Mutating a nanobody against Protein yippee-like

The target is Protein yippee-like, from Bilateria: TPIIYLPRSHRTYSCVHCRAHLARHEELISKSFQGSHGRAYLFNSVVNVGCGPAEQRLLLTGLHSVADIFCQSCKTTLGWKYEQAFESSQKYKEGKFIIEMSHMVKENGWD

The starting nanobody, numbered sequentially rather than by an antibody scheme: EVQLVESGGGVVQPGGSLRLSCVASRISISTLIIAWYRQTPGNQRDWLATIADTGSTYYADSVKGRFTVSRDNAKNTVYLQMNSLRPEDTALYYCRDQTRGYWGQGTLVTVSS

Here is the predicted structure of the unmutated complex.
């Protein structure tokens, strides 16, 4: 799959290892999540990520179907995608992406 | 630890409007994902709306178009604006910190003539 480039005028996040673009700041939903290695951000949409198989996991917020995600370019682990949430209050996460802060850097458009 | 207090409930006629407040203490609302729920006697709490720390909002189909959730970080408060109220909206309304699971005490809304 071809690598997608985000507009340089927008604030963006990139893969820490290979600097492939991952997300625009305007797609950020929340900074208040936790991943395996610290804080994680929830995004409405991302680019240049691949998904692993979806698996059911029982999280503190209830049963979810999630798929691990990785950088399409360099294959480094990034976080996960919420495929399904079975509790109504958690359905806002469906189709959304978690990227751990440790796997990304701010690029273009910041200050 | 996190403390949430709802207010603004009361008695209102059908078709009326009411704004509920959810005030946080001991933590900044700017770091919280807040949801509103309601509960009628003998039933589970029903999710109504969520507002993320970035301001993104999500609504249950039953209230979409009538209810609006918003936040005012300077007042450490999340609001639920309820318009076109119906008798079936009568319930105890709660706000909840969706990350840590803390609930407020609830505020009663009664819609009746």
């Amino acid at each position: 799959t071809p690598i997608i480039y985000l507009p340089r005028s927008h604030r963006t996040y990139s893969c820490v290892h290979c600097r492939a673009h991952l997300a625009r700041h305007e797609e950020l939903i929340s900074k208040s999540f936790q991943g395996s290695h610290g804080r994680a951000y929830l995004f409405n949409s991302v680019v240049n990520v691949g998904c692993g198989p979806a698996e059911q996991r029982l999280l503190l917020t209830g049963l979810h179907s999630v798929a691990d995600i990785f950088c399409q370019s360099c294959k480094t682990t990034l976080g996960w995608k919420y495929e399904q949430a079975f509790e109504s209050s958690q359905k806002y996460k469906e189709g959304k992406f978690i990227i751990e802060m440790s796997h990304m850097v701010k690029e273009n458009g910041w200050d | 630890e996190v403390q949430l207090v709802e207010s603004g409930g009361g008695v209102v006629q059908p078709g009326g409007s009411l704004r509920l407040s959810c005030v946080a203490s001991r933590i900044s609302i700017s770091t919280l994902i807040i949801a509103w729920y309601r509960q009628t006697p003998g039933n589970q709490r029903d999710w109504l709306a969520t507002i993320a720390d970035t301001g993104s909002t999500y609504y249950a189909d039953s209230v979409k178009g009538r209810f609006t959730v918003s936040r005012d970080n300077a007042k450490n408060t999340v609001y639920l604006q309820m318009n076109s109220l119906r008798p079936e909206d009568t319930a105890l309304y709660y706000c909840r910190d969706q990350t840590r699971g803390y609930w407020g005490q609830g505020t009663l809304v009664t819609v009746s003539s």

Nobody has measured binding here, so every structure and outcome below is a computed prediction.

Step 1. The binder's CDR2 takes A to F at position 52 and D to S at position 53. The variant's predicted grip on the target is far looser than before. A52 lay against the target's I29, while D53 hydrogen-bonded to the target's S30, S32 and K31 backbone. The variant cannot be placed reliably, so either the bulky ring or the lost carboxylate could be responsible. The starting design remains the incumbent.

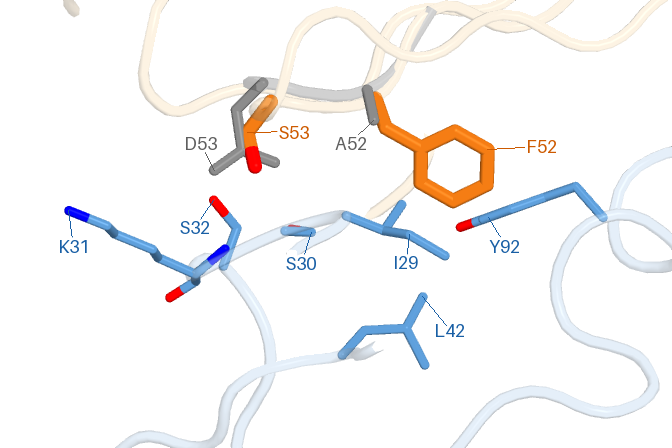
A to F at 52 and D to S at 53, overlaid on the earlier pose near the target's I29 to S32, with old side chains gray, new ones orange and target residues blue. Here and below, any dashes link polar atoms that lie close in one sampled model; a bond that most other predictions lack is treated as absent in the text.

Step 2. Next come D to H at position 53 and, in CDR3, Q to V at position 98. All told, this variant is predicted to bind much more weakly, and no dependable pose emerges. Q98 only grazed the target's T61, S89 and Q90, so suspicion falls on the well-connected D53, though the pair cannot prove it. Both mutations are dropped.

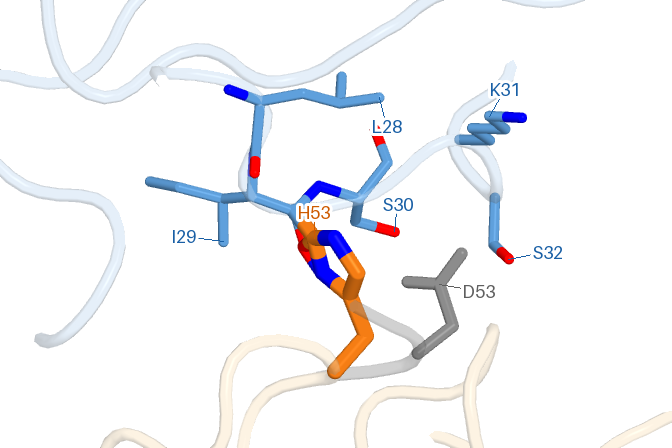
D to H at 53, beside the target's L28 to S32.

Step 3. In CDR1, T to N at position 31 joins I to P at position 33. The pair likely disfavors complex formation severely, leaving the binder's placement uncertain. T31 made a backbone hydrogen bond to the target's S32, and I33 rested on the target's F33. Proline restricts the backbone and might distort this loop, but its effect is not isolated. The incumbent stands.

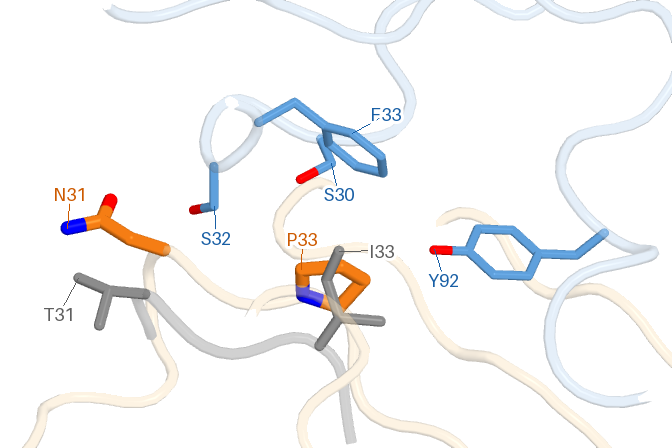
T to N at 31 and I to P at 33, near the target's S32 and F33.

Step 4. The mutations are L to V at position 32 and S to Y at position 56. Provided both are present, the binder's hold is expected to tighten. S56 hardly reached the target's I29, whereas Y56 lies against both I29 and Y92 of the target. V32 brushes the target's S32, where L32 had no lasting contact, and the binder's Y37 loses its hydrogen bond to the target's S89. Added nonpolar contact may help, but neither mutation can claim the credit alone. This becomes the incumbent.

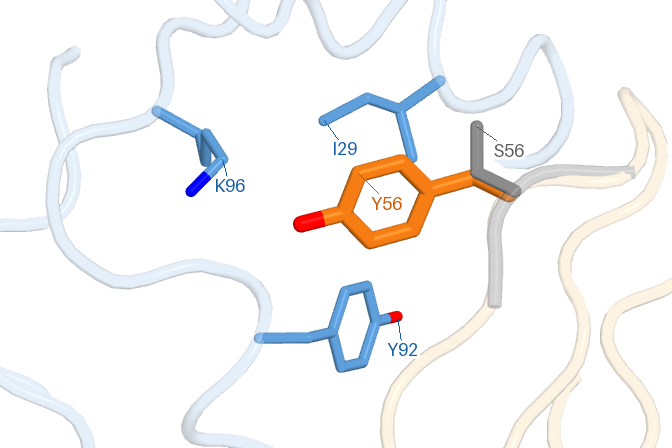
S to Y at 56, with the target's I29, Y92 and K96.

Step 5. With T to K at position 54, the binder loses a great deal of predicted affinity and has no trustworthy pose. T54 hydrogen-bonded to the backbone of the target's I29 and nestled against the target's L28 and I29. Threonine offers a hydroxyl and a methyl close to the main chain, a compact combination that long, charged lysine probably cannot imitate. T54 stays.

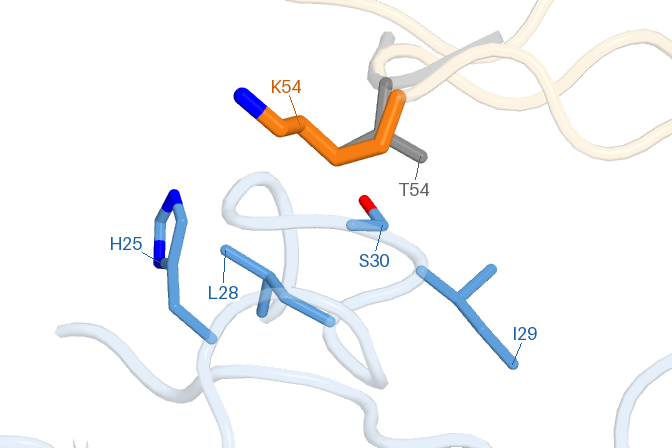
T to K at 54, near the target's L28, I29 and S30.

Step 6. Together, I to M at position 34 and R to Y at position 100 favor binding in the prediction. Neither position touches the target consistently, before or after, so the contacts do not explain the gain. Both mutations pass into the new incumbent.

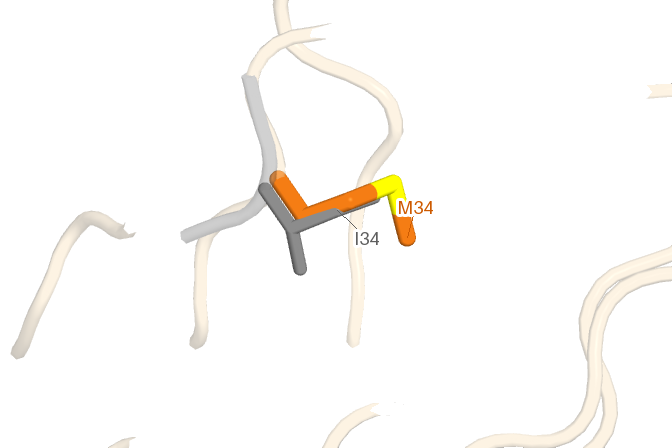
I to M at 34, with no target residue close enough to draw.

Step 7. After A to L at position 52, the modelled grip is tighter than before. Alanine touched the target's I29, while the longer leucine reaches the target's Y92, whose ring suits a nonpolar partner. The binder's I33 and D53 now press on the target's S32, and its T31 gains a backbone hydrogen bond to the target's R39. Meanwhile the binder's T54, Y56 and Y58 let go of the target's L28, Y92 and K91, respectively. Leucine seems to reseat the binder favorably, and it joins the incumbent.

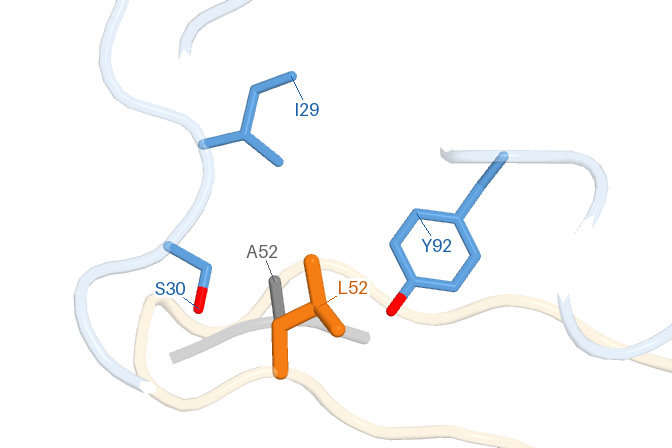
A to L at 52, among the target's I29, S30 and Y92.

Step 8. This step pairs Y to N at position 56 with Y to L at position 58. All told, the variant is predicted to bind about as well as the incumbent. N56 gives up the contact with the target's I29, as does the binder's T54, while L58 takes over the tyrosine's contact with the target's Y92. Neither ring appears essential in this setting, but with no gain the incumbent keeps both.

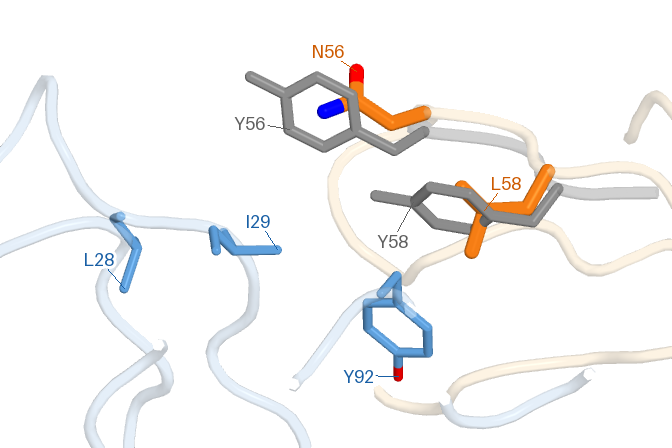
Y to N at 56 and Y to L at 58, near the target's I29 and Y92.

Step 9. T to I at position 31 likely leaves complex formation unaffected. The hydrogen bonds to the target's S32 and R39 come from the binder's backbone, and they survive the swap. Isoleucine adds some packing against the target's R39 without evident benefit, so T31 is retained.

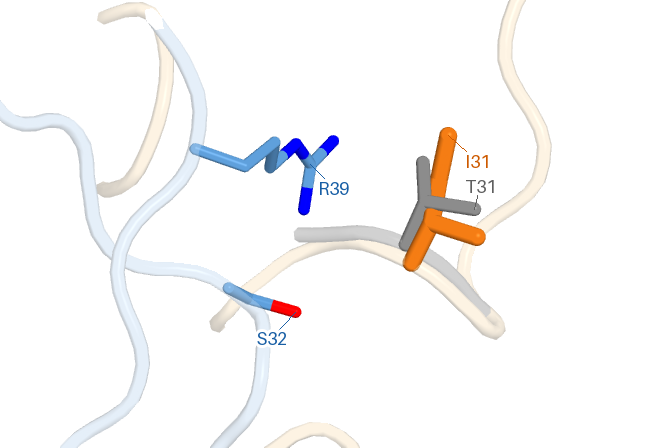
T to I at 31, with the target's S32 and R39.

Step 10. Now V to Y at position 32 accompanies L to I at position 52. With both present, the binder's hold is expected to loosen. I52 touches the target's I29 and S30 as well as Y92, but Y32 only skims the target's S32, losing the backbone hydrogen bond V32 makes in the incumbent. Also gone are the binder's links from T31, T99 and Y100 to the target's R39, S32 and Q34, respectively. These losses may outweigh the extra packing, whichever mutation causes them. Neither is kept.

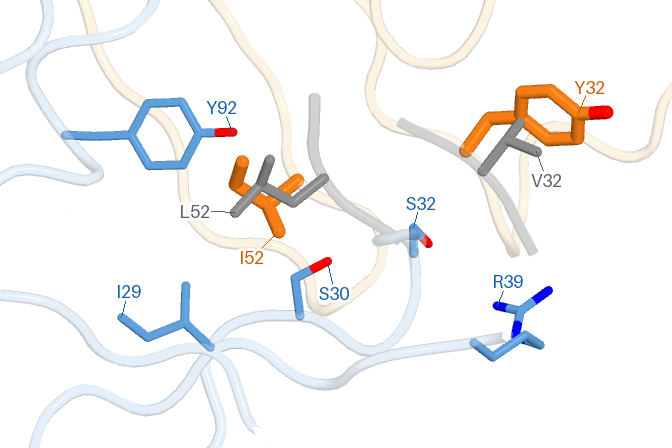
V to Y at 32 and L to I at 52, with the target's I29, S30, S32, R39 and Y92.

Step 11. Given T to E at position 31, the binder keeps its predicted affinity. Both backbone hydrogen bonds persist, and the binder's L52 picks up the target's I29. Glutamate might seem a natural partner for the target's R39, but no salt bridge appears. The incumbent is unchanged.

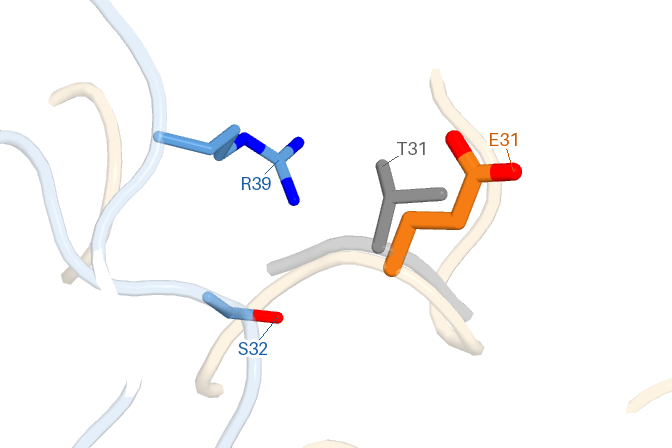
T to E at 31, beside the target's S32 and R39.

Step 12. Y to T at position 100 has a neutral influence on computed binding. In the incumbent, Y100 leans on the target's Q34 and hydrogen-bonds to the target's R39, while the short threonine holds neither. The binder also loses the bonds from its T31 and T99 to the target's R39 and S32, although its L52 gains the target's I29. These contacts apparently matter less than they look. Y100 carries on.

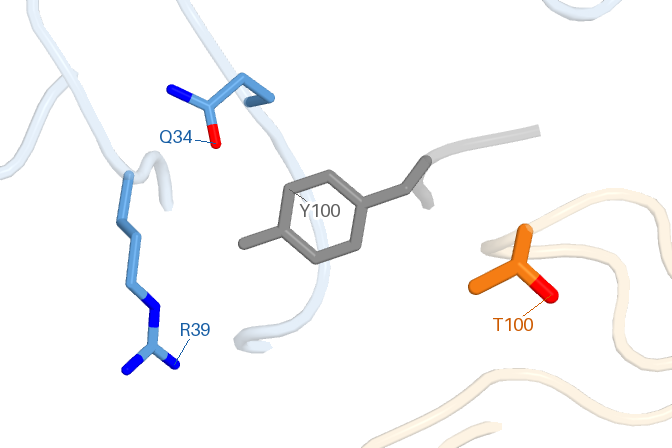
Y to T at 100, near the target's Q34 and R39.

Step 13. With V replacing T at position 31, the predicted grip is no tighter or looser than before. Valine has threonine's shape without the hydroxyl, and the backbone bonds to the target's S32 and R39 remain. This position seems to work through its main chain. The mutation is not adopted.

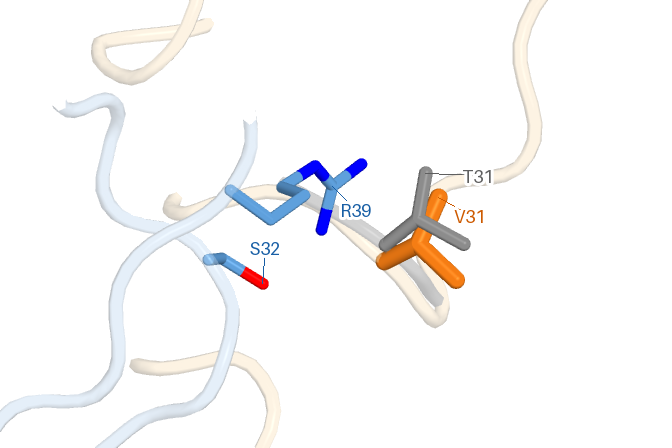
T to V at 31, with the target's S32 and R39.

Step 14. All told, the variant with Y to F at position 100 is predicted to bind no differently. The ring still meets the target's Q34, but without a hydroxyl it loses the hydrogen bond to the target's R39. The binder's I33 also slips off the target's S32. Both contacts look dispensable, and the incumbent stays.

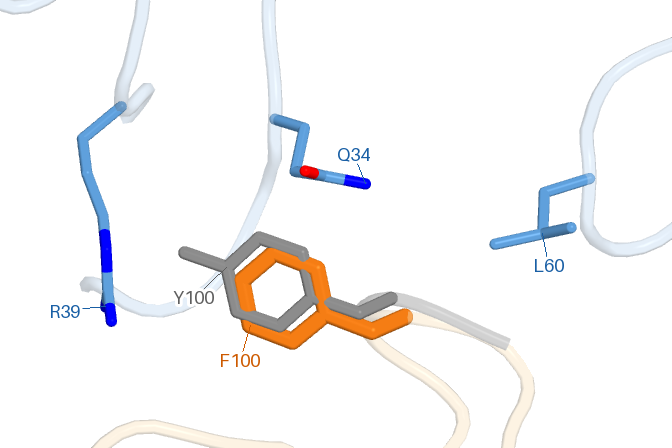
Y to F at 100, near the target's Q34, R39 and L60.

Step 15. D to K at position 53, combined with Y to W at position 100, likely disfavors complex formation heavily. No credible pose is found. Lysine puts a long, positive hydrogen-bond donor where a short acceptor engaged the target's S30, K31 and S32. That is the more plausible culprit, since position 100 has been forgiving, but tryptophan is untested alone. Both are discarded.

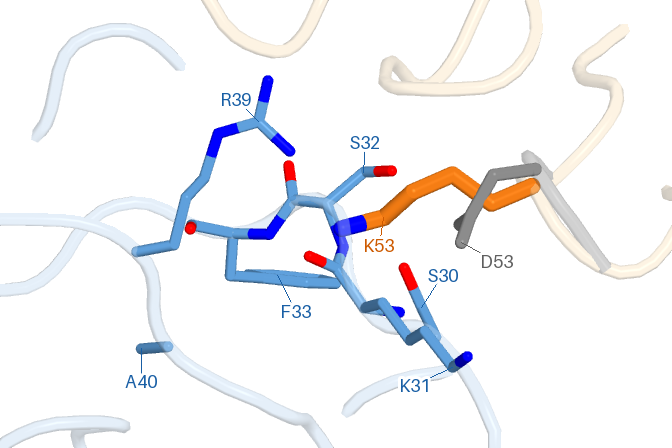
D to K at 53, overlaid on the earlier pose near the target's S30 to F33 and R39.

Step 16. The binder receives I to T at position 33 and D to W at position 53. With both in place, its hold is expected to loosen drastically, and its position on the target is unresolved. Threonine offers the target's F33 less nonpolar surface, and tryptophan is a bulky stand-in for a carboxylate among small serines. Either could do the damage, and neither is carried forward.

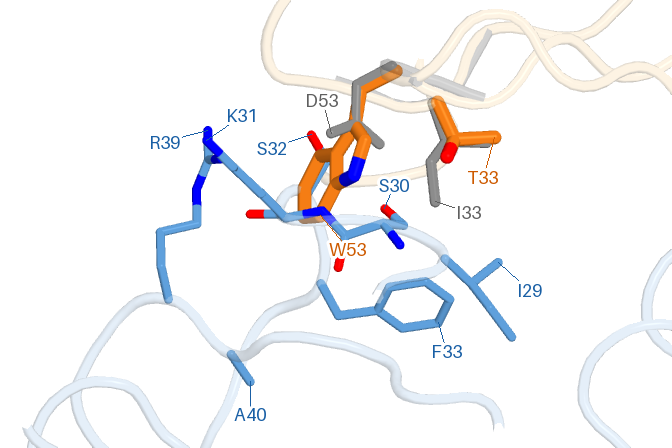
I to T at 33 and D to W at 53, overlaid on the earlier pose near the target's I29 to F33.

Step 17. On its own, D to N at position 53 costs the binder much of its predicted affinity, along with any convincing pose. Asparagine is nearly the same shape as aspartate, but it is uncharged and trades an accepting oxygen for a donating NH2. The hydrogen bonds to the target's S30, S32 and K31 backbone therefore seem to need the carboxylate itself, which fits every other replacement here. D53 stays.

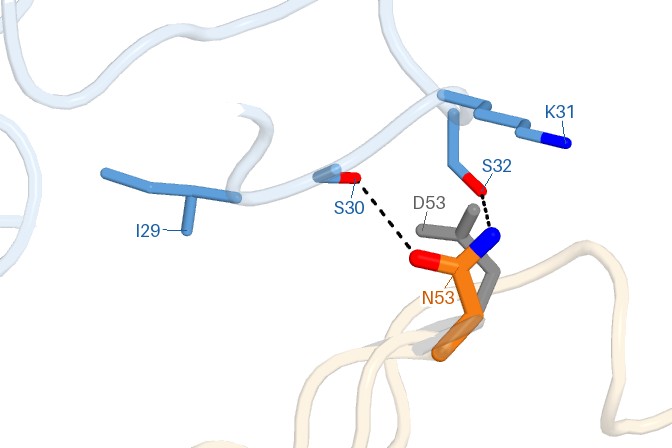
D to N at 53, beside the target's I29 to S32.

Step 18. In CDR3, T to R at position 99 and Y to R at position 100 have a neutral joint influence on predicted binding. R99 preserves the hydrogen bond to the backbone of the target's S32 and reaches the target's F33, but drops the bond to the target's Q34 and sits near the target's like-charged K93. R100 finds no regular partner. The binder's T31 and Q98 lose bonds to the target's R39 and Q90, while its L52 gains the target's I29. CDR3 appears adaptable, and the incumbent stands.

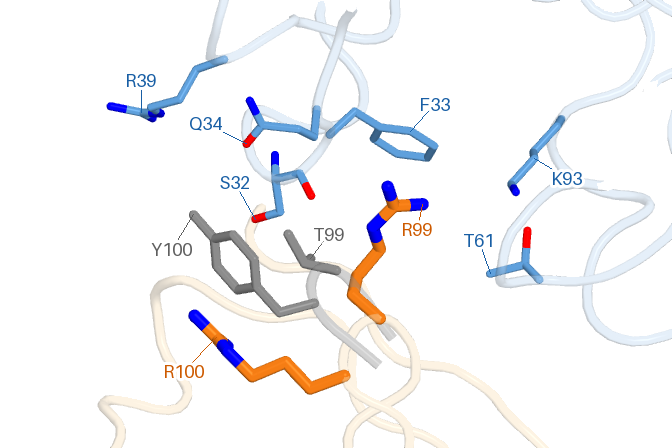
T to R at 99 and Y to R at 100, with the target's S32, F33, Q34, R39 and K93.

Step 19. The mutations are I to S at position 33 and T to E at position 54, and the predicted grip is far looser than before. S33 loses the target's F33 and only brushes the target's S30 and S32. E54 lies along the target's L28, I29 and K31 but lacks threonine's hydrogen bond to the I29 backbone. The binder's T31 loses both backbone bonds, and its Q98 releases the target's Q90. Either mutation could be responsible, and both are rejected.

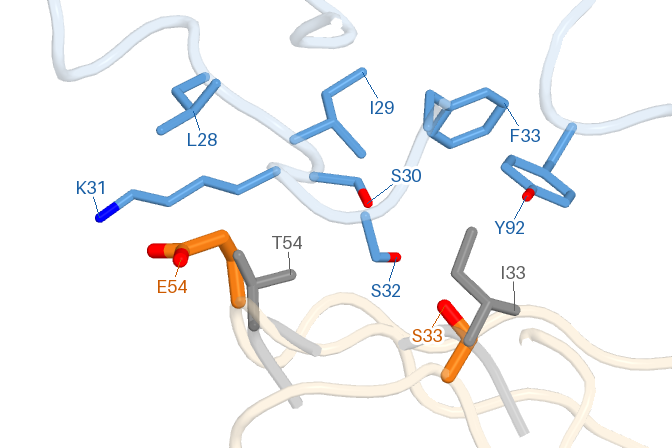
I to S at 33 and T to E at 54, along the target's L28 to F33.

The best design overall is the incumbent from step 7, which carries V32, M34, L52, Y56 and Y100. It has a confidently modelled interface and is predicted to bind far better than the starting nanobody.

Its sequence is: EVQLVESGGGVVQPGGSLRLSCVASRISISTVIMAWYRQTPGNQRDWLATILDTGYTYYADSVKGRFTVSRDNAKNTVYLQMNSLRPEDTALYYCRDQTYGYWGQGTLVTVSS

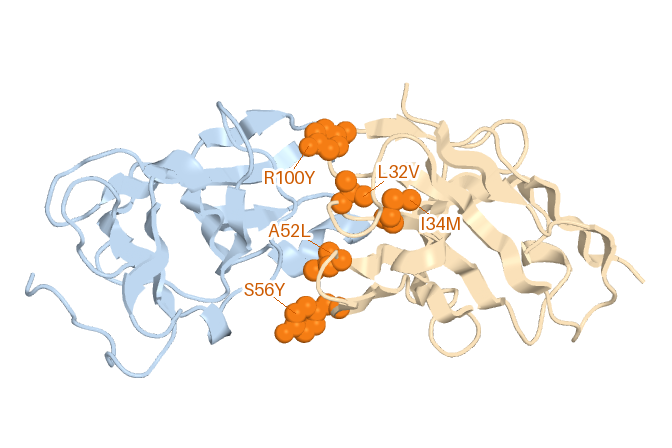
The whole final complex, with the target pale blue, the binder pale orange and side chains that differ from the start as orange spheres.

The predictions favor a binder that closely complements the target's loop from I29 to F33. They call for aspartate at binder position 53, bonding to the target's S30, K31 and S32, and threonine at 54, bonding to the backbone of the target's I29. Isoleucine at 33, against the target's F33, also looks worth keeping, although it was only ever replaced alongside another mutation.

Near the target's Y92, they favor leucine over alanine at binder position 52, with tyrosine or leucine at 58. The binder's framework W47 rests on the target's S88 and S89, but its importance is untested. V32 with Y56, and M34 with Y100, improved the prediction as pairs. Position 31 accepts varied side chains, apparently because its backbone does the bonding, and positions 56, 99 and 100 also have some latitude.

What the predictions advise against is replacing D53, even with asparagine, or putting a long charged residue at 54. Proline or small polar residues at 33 are suspect, as is Y32 combined with I52.